# Fitting a helical minibinder to an HNH endonuclease family protein

How do helices hold on to a surface that is part greasy and part charged? This site on an HNH endonuclease family protein offers strands bearing aromatic and aliphatic side chains, alongside lysines, glutamates and accessible backbone groups. A binder must cover the nonpolar parts while finding partners for the polar ones it displaces from water.

Target sequence: METYLNDEIWKDVEGYEGLYLVSNKGRICRILKGRSDVNGYNTITLCDGNGGYKDAKVHRLVAQAFIPNPHNYPIINHKDECPGNNHVENLEWCTYSYNINYGNANKSRAEKQYKAIYGINIDTKEIIEFSSLTEARKHGFNHKAISMCLRGHSKKSQGYYWFYKE

Starting binder, 70 residues: MTYKELFDIFLEILYEFKKSSPKELKGKNSKKNLAYAKEMKELEKRGDLKKMEEFVAKRRKELNEMLKKQ

Predicted complex (target, then binder):
């Protein structure tokens, strides 16, 4: 019943809609958007007010706050397989085995591994094409660095800009 | 502007398309980027710097339009 006695009302700060909220009790909140990690998970840095900080995955923060975990499962599954969708209804506590085998997870990783790619040489402008990251690795390219380029986290690797064909 | 400078700008535009495309456009823009790169190389072979400048300007305009919708 105490939850029905909360009379704090939050509204957008005029001119800062979607960024800051102000309450009728004189408090200010900033809406934090976070950042994507290399795997697409939304990550935020939390500060403890004493000079310490910690990076946290937003899906874990949401699940810990809103989803009971009586079996103490170690990780969270995204039901729509979109790592950035952290609405509580899209999250569930699960085992590693469940998560690895869920929906198209293994298929999606395999598909990315075998997706055709191309590189554009920064100096010569020549285009090279590979049927997969594995094929590029066989030709002496650093597949982890290429993967960073393909996901948009790096501009170039080994003198090339890298792209998926499709 | 030199051919090299123009090509460098072009590559930055392609990178930004890759980085900033929304999920539903990533595949489409990936295919377009390859076609654009091949066309840019053909324009360079012909030595038509003015057409290359126009081609790059059009790609920049398309990028800016995509970014405005986000």
């Amino acid at each position: 019943m105490e939850t029905y006695l909360n009379d704090e009302i939050w509204k957008d700060v005029e001119g800062y809609e979607g960024l800051y909220l102000v309450s009728n009790k004189g408090r200010i909140c900033r809406i934090l958007k976070g950042r994507s990690d290399v795997n697409g998970y939304n990550t935020i840095t939390l500060c403890d007010g004493n000079g310490g900080y910690k990076d946290a995955k937003v899906h874990r923060l949401v699940a810990q706050a809103f989803i009971p975990n009586p079996h103490n499962y170690p990780i969270i599954n995204h039901k729509d397989e979109c790592p950035g969708n952290n609405h509580v209804e899209n999250l569930e506590w699960c085992t590693y085995s469940y998560n690895i085998n869920y929906g198209n997870a293994n298929k999606s990783r395999a598909e990315k591994q075998y997706k055709a790619i191309y590189g554009i040489n920064i100096d010569t402008k020549e285009i090279i094409e590979f049927s997969s990251l594995t094929e590029a690795r066989k030709h002496g390219f650093n597949h982890k660095a290429i993967s960073m380029c393909l996901r948009g986290h790096s501009k170039k690797s080994q003198g090339y800009y890298w792209f998926y064909k499709e | 502007m030199t051919y090299k400078e123009l090509f460098d700008i072009f590559l930055e535009i392609l990178y930004e398309f890759k980085k900033s495309s929304p999920k539903e456009l990533k595949g489409k823009n990936s295919k377009k980027n390859l076609a654009y790169a091949k066309e840019m190389k053909e324009l360079e072979k012909r030595g038509d710097l003015k057409k290359m400048e126009e081609f790059v300007a059009k790609r920049r305009k398309e990028l800016n339009e995509m970014l405005k919708k986000q």

All structures and binding outcomes here come from computation, and none from measurement.

At the start, the binder's first helix lies against target Ile120, Tyr161 and Phe163 and reaches Lys155. Its second helix runs from target Glu166 past Tyr118 to Glu126. Each design makes one swap in the current lead, the best sequence so far, and is compared with it.

## 1. Glu12Thr

Grafting Glu12Thr onto the starting binder loosens its predicted grip. Glu12, in the first helix, forms a salt bridge with target Lys155 and a hydrogen bond to target Tyr161. Short, neutral threonine makes no lasting contact, and small gains along the second helix apparently do not compensate. The swap is dropped.

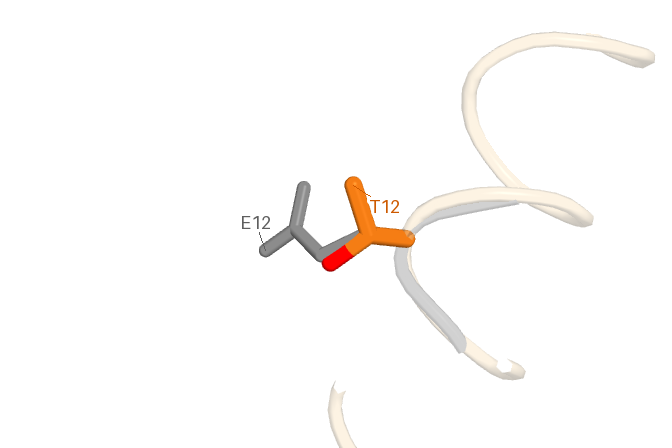
Glu12Thr, with the old side chain in gray overlaid on the new pose and the new one in orange; target residues, blue in these close-ups, are too distant to appear here. Here and below, any dashes link polar atoms that lie close in one sampled model; only those that persist from model to model count as bonds in the text.

## 2. Glu12Lys

Glu12Lys is predicted to give a worse binder. Lysine has the reach that threonine lacks, but it shares the charge of target Lys155 and finds no stable partner. Binder Lys41 also loses its salt bridge to target Glu126. Both swaps suggest that the negative charge at position 12 matters, so glutamate stays.

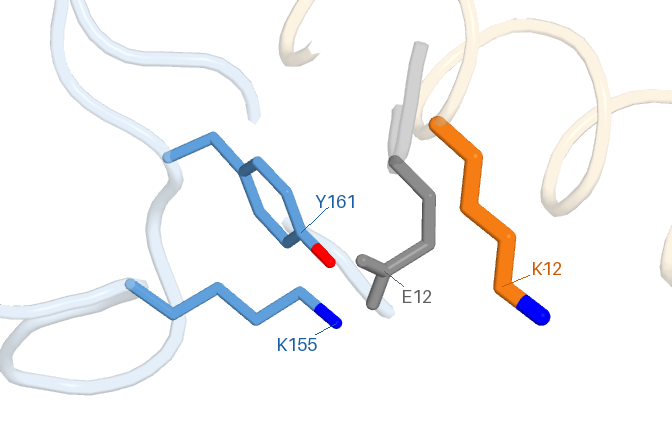
Glu12Lys beside target Lys155 and Tyr161.

## 3. Ser30Asn

Ser30Asn helps binding in the prediction. In the second helix, Ser30 simply rests against target Glu166. Asparagine keeps that contact, reaches target Tyr164 and hydrogen-bonds to the Glu166 backbone. Its amide plausibly suits this polar chain end, though one comparison cannot show which feature matters. This design becomes the current lead.

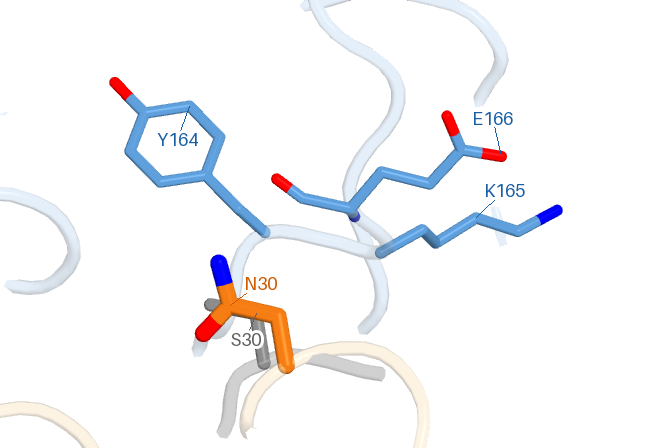
Ser30Asn with target Tyr164, Lys165 and Glu166.

## 4. Tyr15Trp

Adding Tyr15Trp to the current lead leaves its modelled grip about the same. Either ring lies against target Lys155 and Tyr161, while the backbone hydrogen bond moves from target Gly152 to Ser154. This looks like an even trade, and tyrosine is kept.

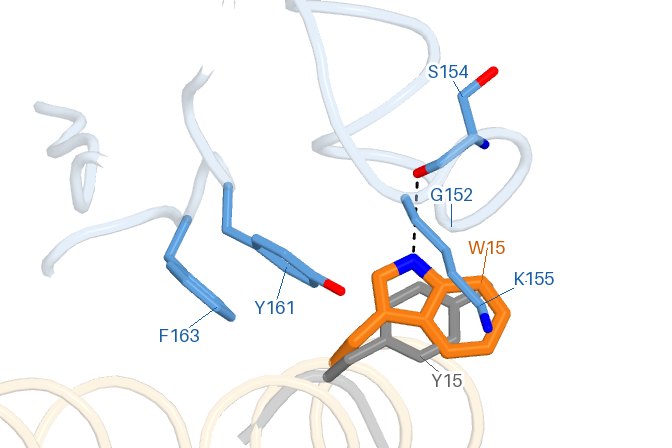
Tyr15Trp among target Gly152, Ser154, Lys155, Tyr161 and Phe163.

## 5. Gly27Ala

Gly27Ala is probably a neutral change for predicted binding. Alanine generally favors a helix more than glycine does, but either residue only grazes target Glu166, so the added methyl has little to engage. Glycine remains.

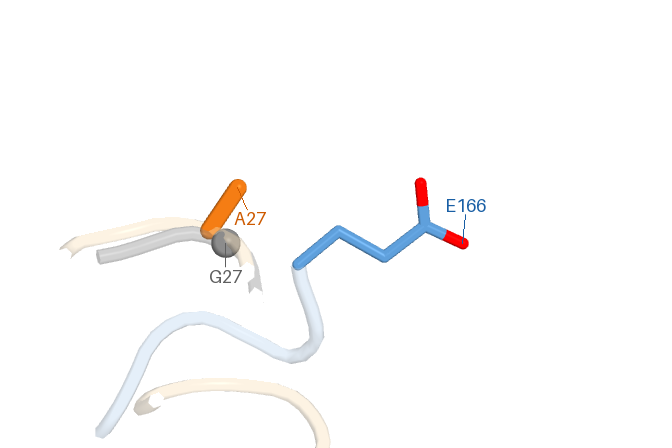
Gly27Ala near target Glu166.

## 6. Leu14Met

Leu14Met neither helps nor hurts computed binding appreciably. Leu14 sits against target Phe163, and the longer, flexible methionine also reaches target Tyr118 and Ile120. Touching more residues brings no clear benefit, perhaps because leucine already supplies the nonpolar cover needed. Leucine stays.

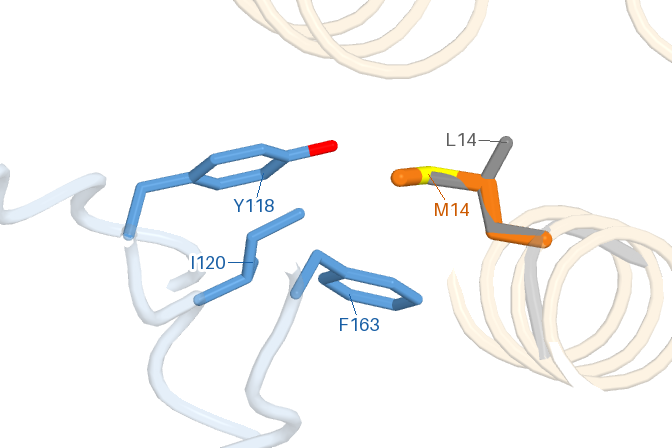
Leu14Met, with the old binder overlaid on the new pose, beside target Tyr118, Ile120 and Phe163.

## 7. Leu11Ile

Introducing Leu11Ile improves the predicted grip. Leucine touches target Ile120 and Tyr161, whereas isoleucine, branched closer to the backbone, keeps only Tyr161. Binder Glu12 also loses its hydrogen bond to Tyr161 and its close packing with target Lys155, and binder Leu34 loses a backbone hydrogen bond to target Tyr118. These contacts do not explain the gain. Ile11 joins Asn30 in the current lead.

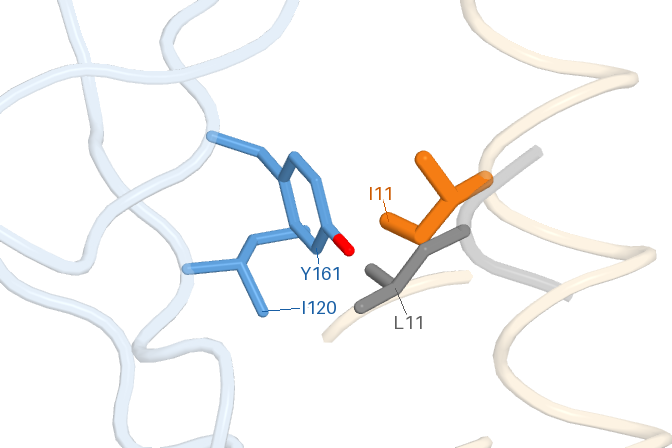
Leu11Ile with target Ile120 and Tyr161.

## 8. Asn33Gln

Asn33Gln makes a worse binder by prediction. The swap lengthens an amide side chain in the second helix by one methylene. Both versions only brush target Tyr118, so the contacts leave the loss unexplained. Asparagine is retained.

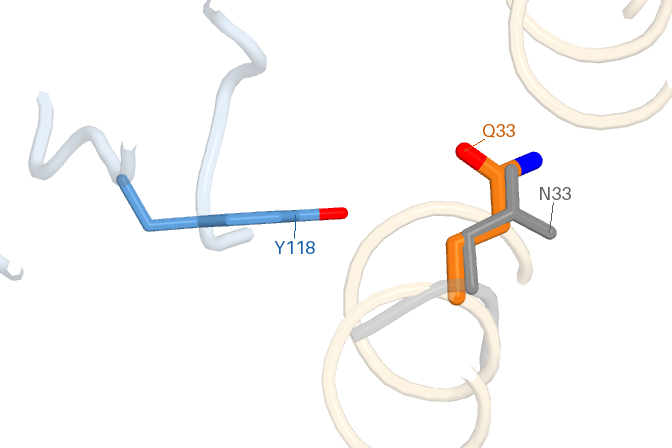
Asn33Gln near target Tyr118.

## 9. Leu14His

Leu14His hurts modelled binding severely. Histidine still meets target Phe163 and adds a hydrogen bond to target Tyr118. Meanwhile, binder Lys18 trades its bond to the target's Trp162 backbone for one to Leu150, and binder Asn30 loses touch with target Tyr164. Since methionine is tolerated here, the likely problem is placing a rigid, polar ring in a greasy patch. The swap is discarded.

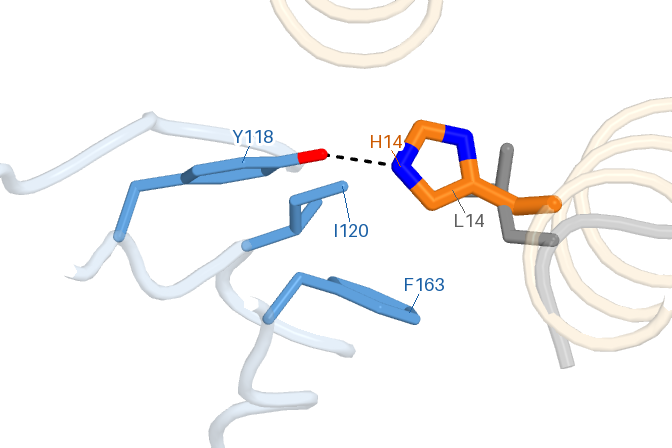
Leu14His with target Tyr118, Ile120 and Phe163.

## 10. Lys41Arg

With Lys41Arg grafted on, the expected grip is essentially unchanged. Both cations lie along target Lys125 and Glu126 and form a salt bridge with the latter. Elsewhere, binder Ala37 gains contact with target Ile120, while binder Lys18 loses its bond to the target's Trp162 backbone. Either positive side chain seems adequate, and lysine stays.

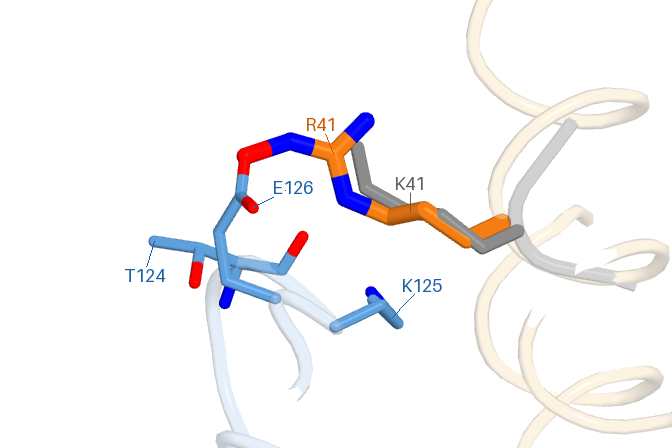
Lys41Arg beside target Thr124, Lys125 and Glu126.

## 11. Lys18Gln

Lys18Gln is predicted to yield a better binder. Lys18, in the first helix, hydrogen-bonds to the backbone of target Cys149 and Trp162. Glutamine bonds instead to the backbone of target Leu150 and Tyr164, keeps the contact with Phe163 and also nestles against Tyr164. A neutral amide can both donate and accept hydrogen bonds, and may be cheaper than a charge to shelter beside these rings.

Binder Ile11 now reaches target Phe163 and binder Ala37 meets target Ile120, although binder Tyr15 stops packing against target Lys155. The swap enters the current lead.

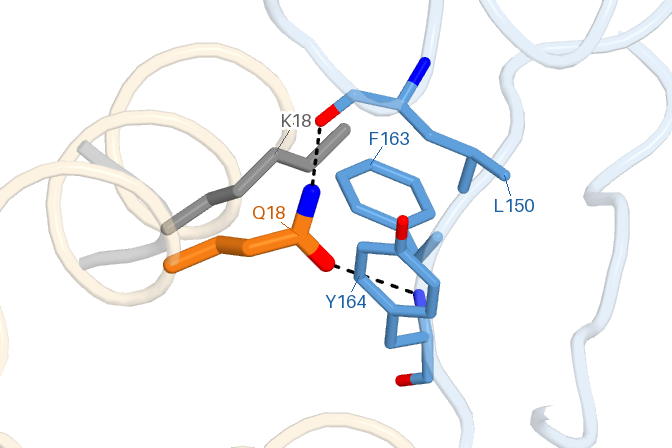
Lys18Gln, with the old binder overlaid on the new pose, beside target Leu150, Phe163 and Tyr164.

## 12. Lys26Arg

Lys26Arg has no clear effect on computed binding. Opposite charges might promise a salt bridge to target Glu166, but both side chains make only glancing contact from the second helix. Lysine is kept.

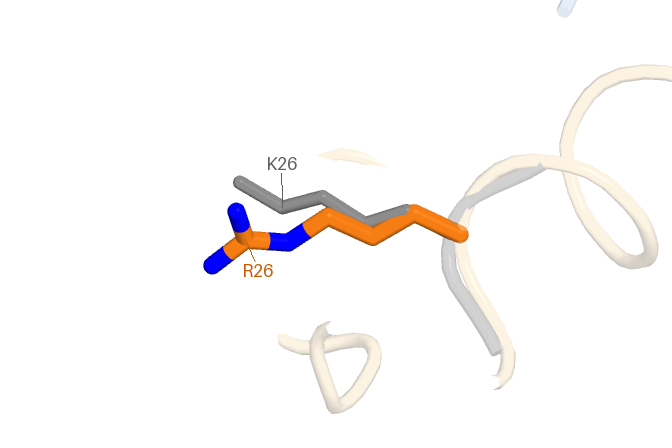
Lys26Arg, with no target residue near enough to draw.

## 13. Tyr15Trp in a new setting

Grafting Tyr15Trp onto the current lead, which now carries Ile11 and Gln18, leaves the predicted grip much as it is. Here tyrosine hydrogen-bonds to the backbone of target Lys155 and Trp162 and touches Phe163. Tryptophan gives up those bonds but lies against both Lys155 and Phe163. Extra surface may offset the lost bonds, and tyrosine stays.

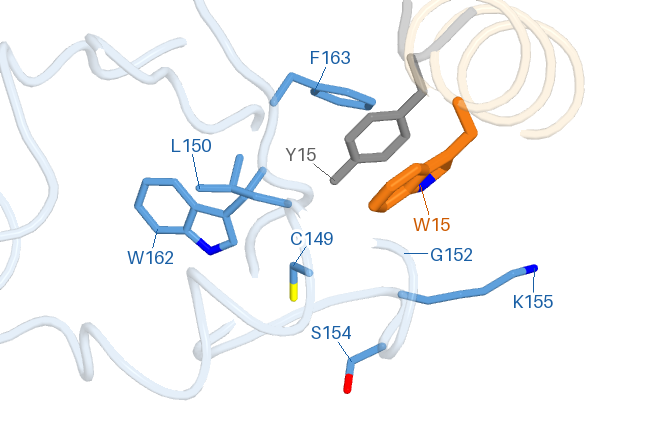
Tyr15Trp amid target residues including Ser154, Lys155, Trp162 and Phe163.

## 14. Leu34Phe

Leu34Phe is likely neutral for modelled binding. Like leucine, the ring contacts target Tyr118 and Lys165, and it extends to Glu129. However, binder Lys38 loses its salt bridge to that glutamate, and binder Ala37 loses contact with target Ile120. The gains and losses seem to cancel, so leucine remains.

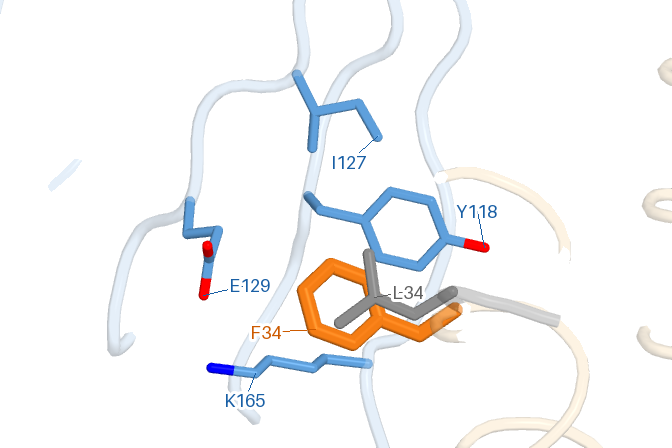
Leu34Phe with target Tyr118, Ile127, Glu129 and Lys165.

## 15. Asn30Ala

Asn30Ala neither helps nor hurts predicted binding to any clear degree. Alanine still touches target Glu166 but gives up the backbone hydrogen bond and the contact with target Tyr164. Binder Lys31 also loses contact with Glu166. This qualifies design 3: the amide's bond appears dispensable, at least in this background. Alanine's preference for helices might compensate. Asparagine stays.

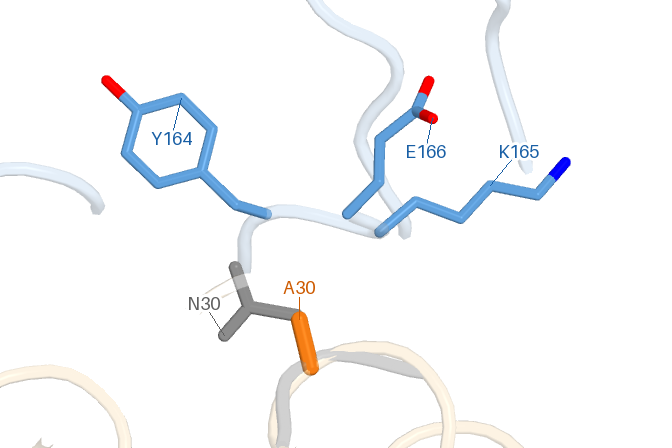
Asn30Ala with target Tyr164, Lys165 and Glu166.

## 16. Asn30Trp

Putting Asn30Trp into the current lead greatly loosens its computed grip. Tryptophan keeps only the contact with target Glu166, losing Tyr164 and the backbone bond. Alanine loses the same interactions without a clear penalty, so the likelier cause is bulk that this spot cannot accommodate. The swap is not kept.

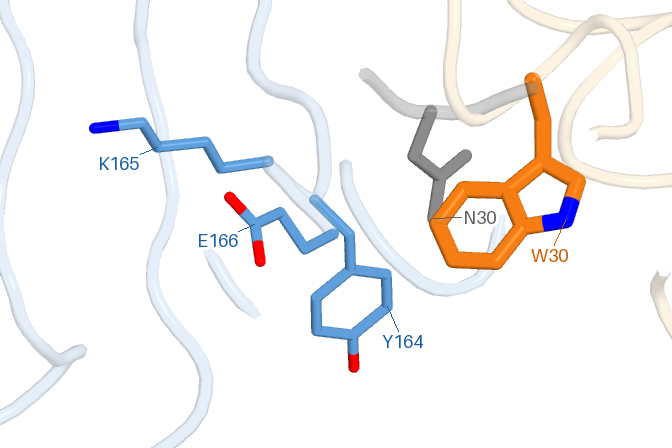
Asn30Trp with target Tyr164, Lys165 and Glu166.

## The resulting binder

The best design overall combines Ser30Asn, Leu11Ile and Lys18Gln. It is predicted to bind far better than the start, and its interface is modelled with confidence.

Final sequence: MTYKELFDIFIEILYEFQKSSPKELKGKNNKKNLAYAKEMKELEKRGDLKKMEEFVAKRRKELNEMLKKQ

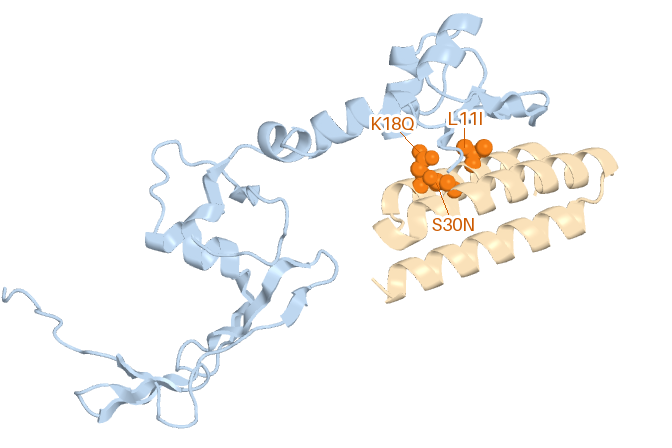
The final complex, with the target pale blue, the binder pale orange, and Ile11, Gln18 and Asn30 as orange spheres.

## What this target wants from a binder

The predictions favor a nonpolar face on the first helix, with binder Phe7, Ile11 and Leu14 covering target Ile120, Tyr161 and Phe163. Isoleucine is preferred to leucine at 11, and either leucine or methionine serves at 14. Beside them, position 15 takes tyrosine or tryptophan, position 18 favors glutamine over lysine for meeting the target's backbone, and position 12 favors glutamate opposite target Lys155.

On the second helix, the models favor a compact residue at 30, with asparagine ahead of serine and alanine about level with asparagine. Leucine or phenylalanine at 34 covers target Tyr118, and lysine or arginine at 41 pairs with target Glu126. Binder Lys38 and Glu44 form salt bridges to target Glu129 and Lys125, though neither is varied here.

The predictions argue most strongly against histidine at 14 and tryptophan at 30, and also against threonine or lysine at 12 and glutamine at 33. Conservative swaps at the marginal positions 26 and 27 offer little, and an added contact is no guarantee of better predicted binding.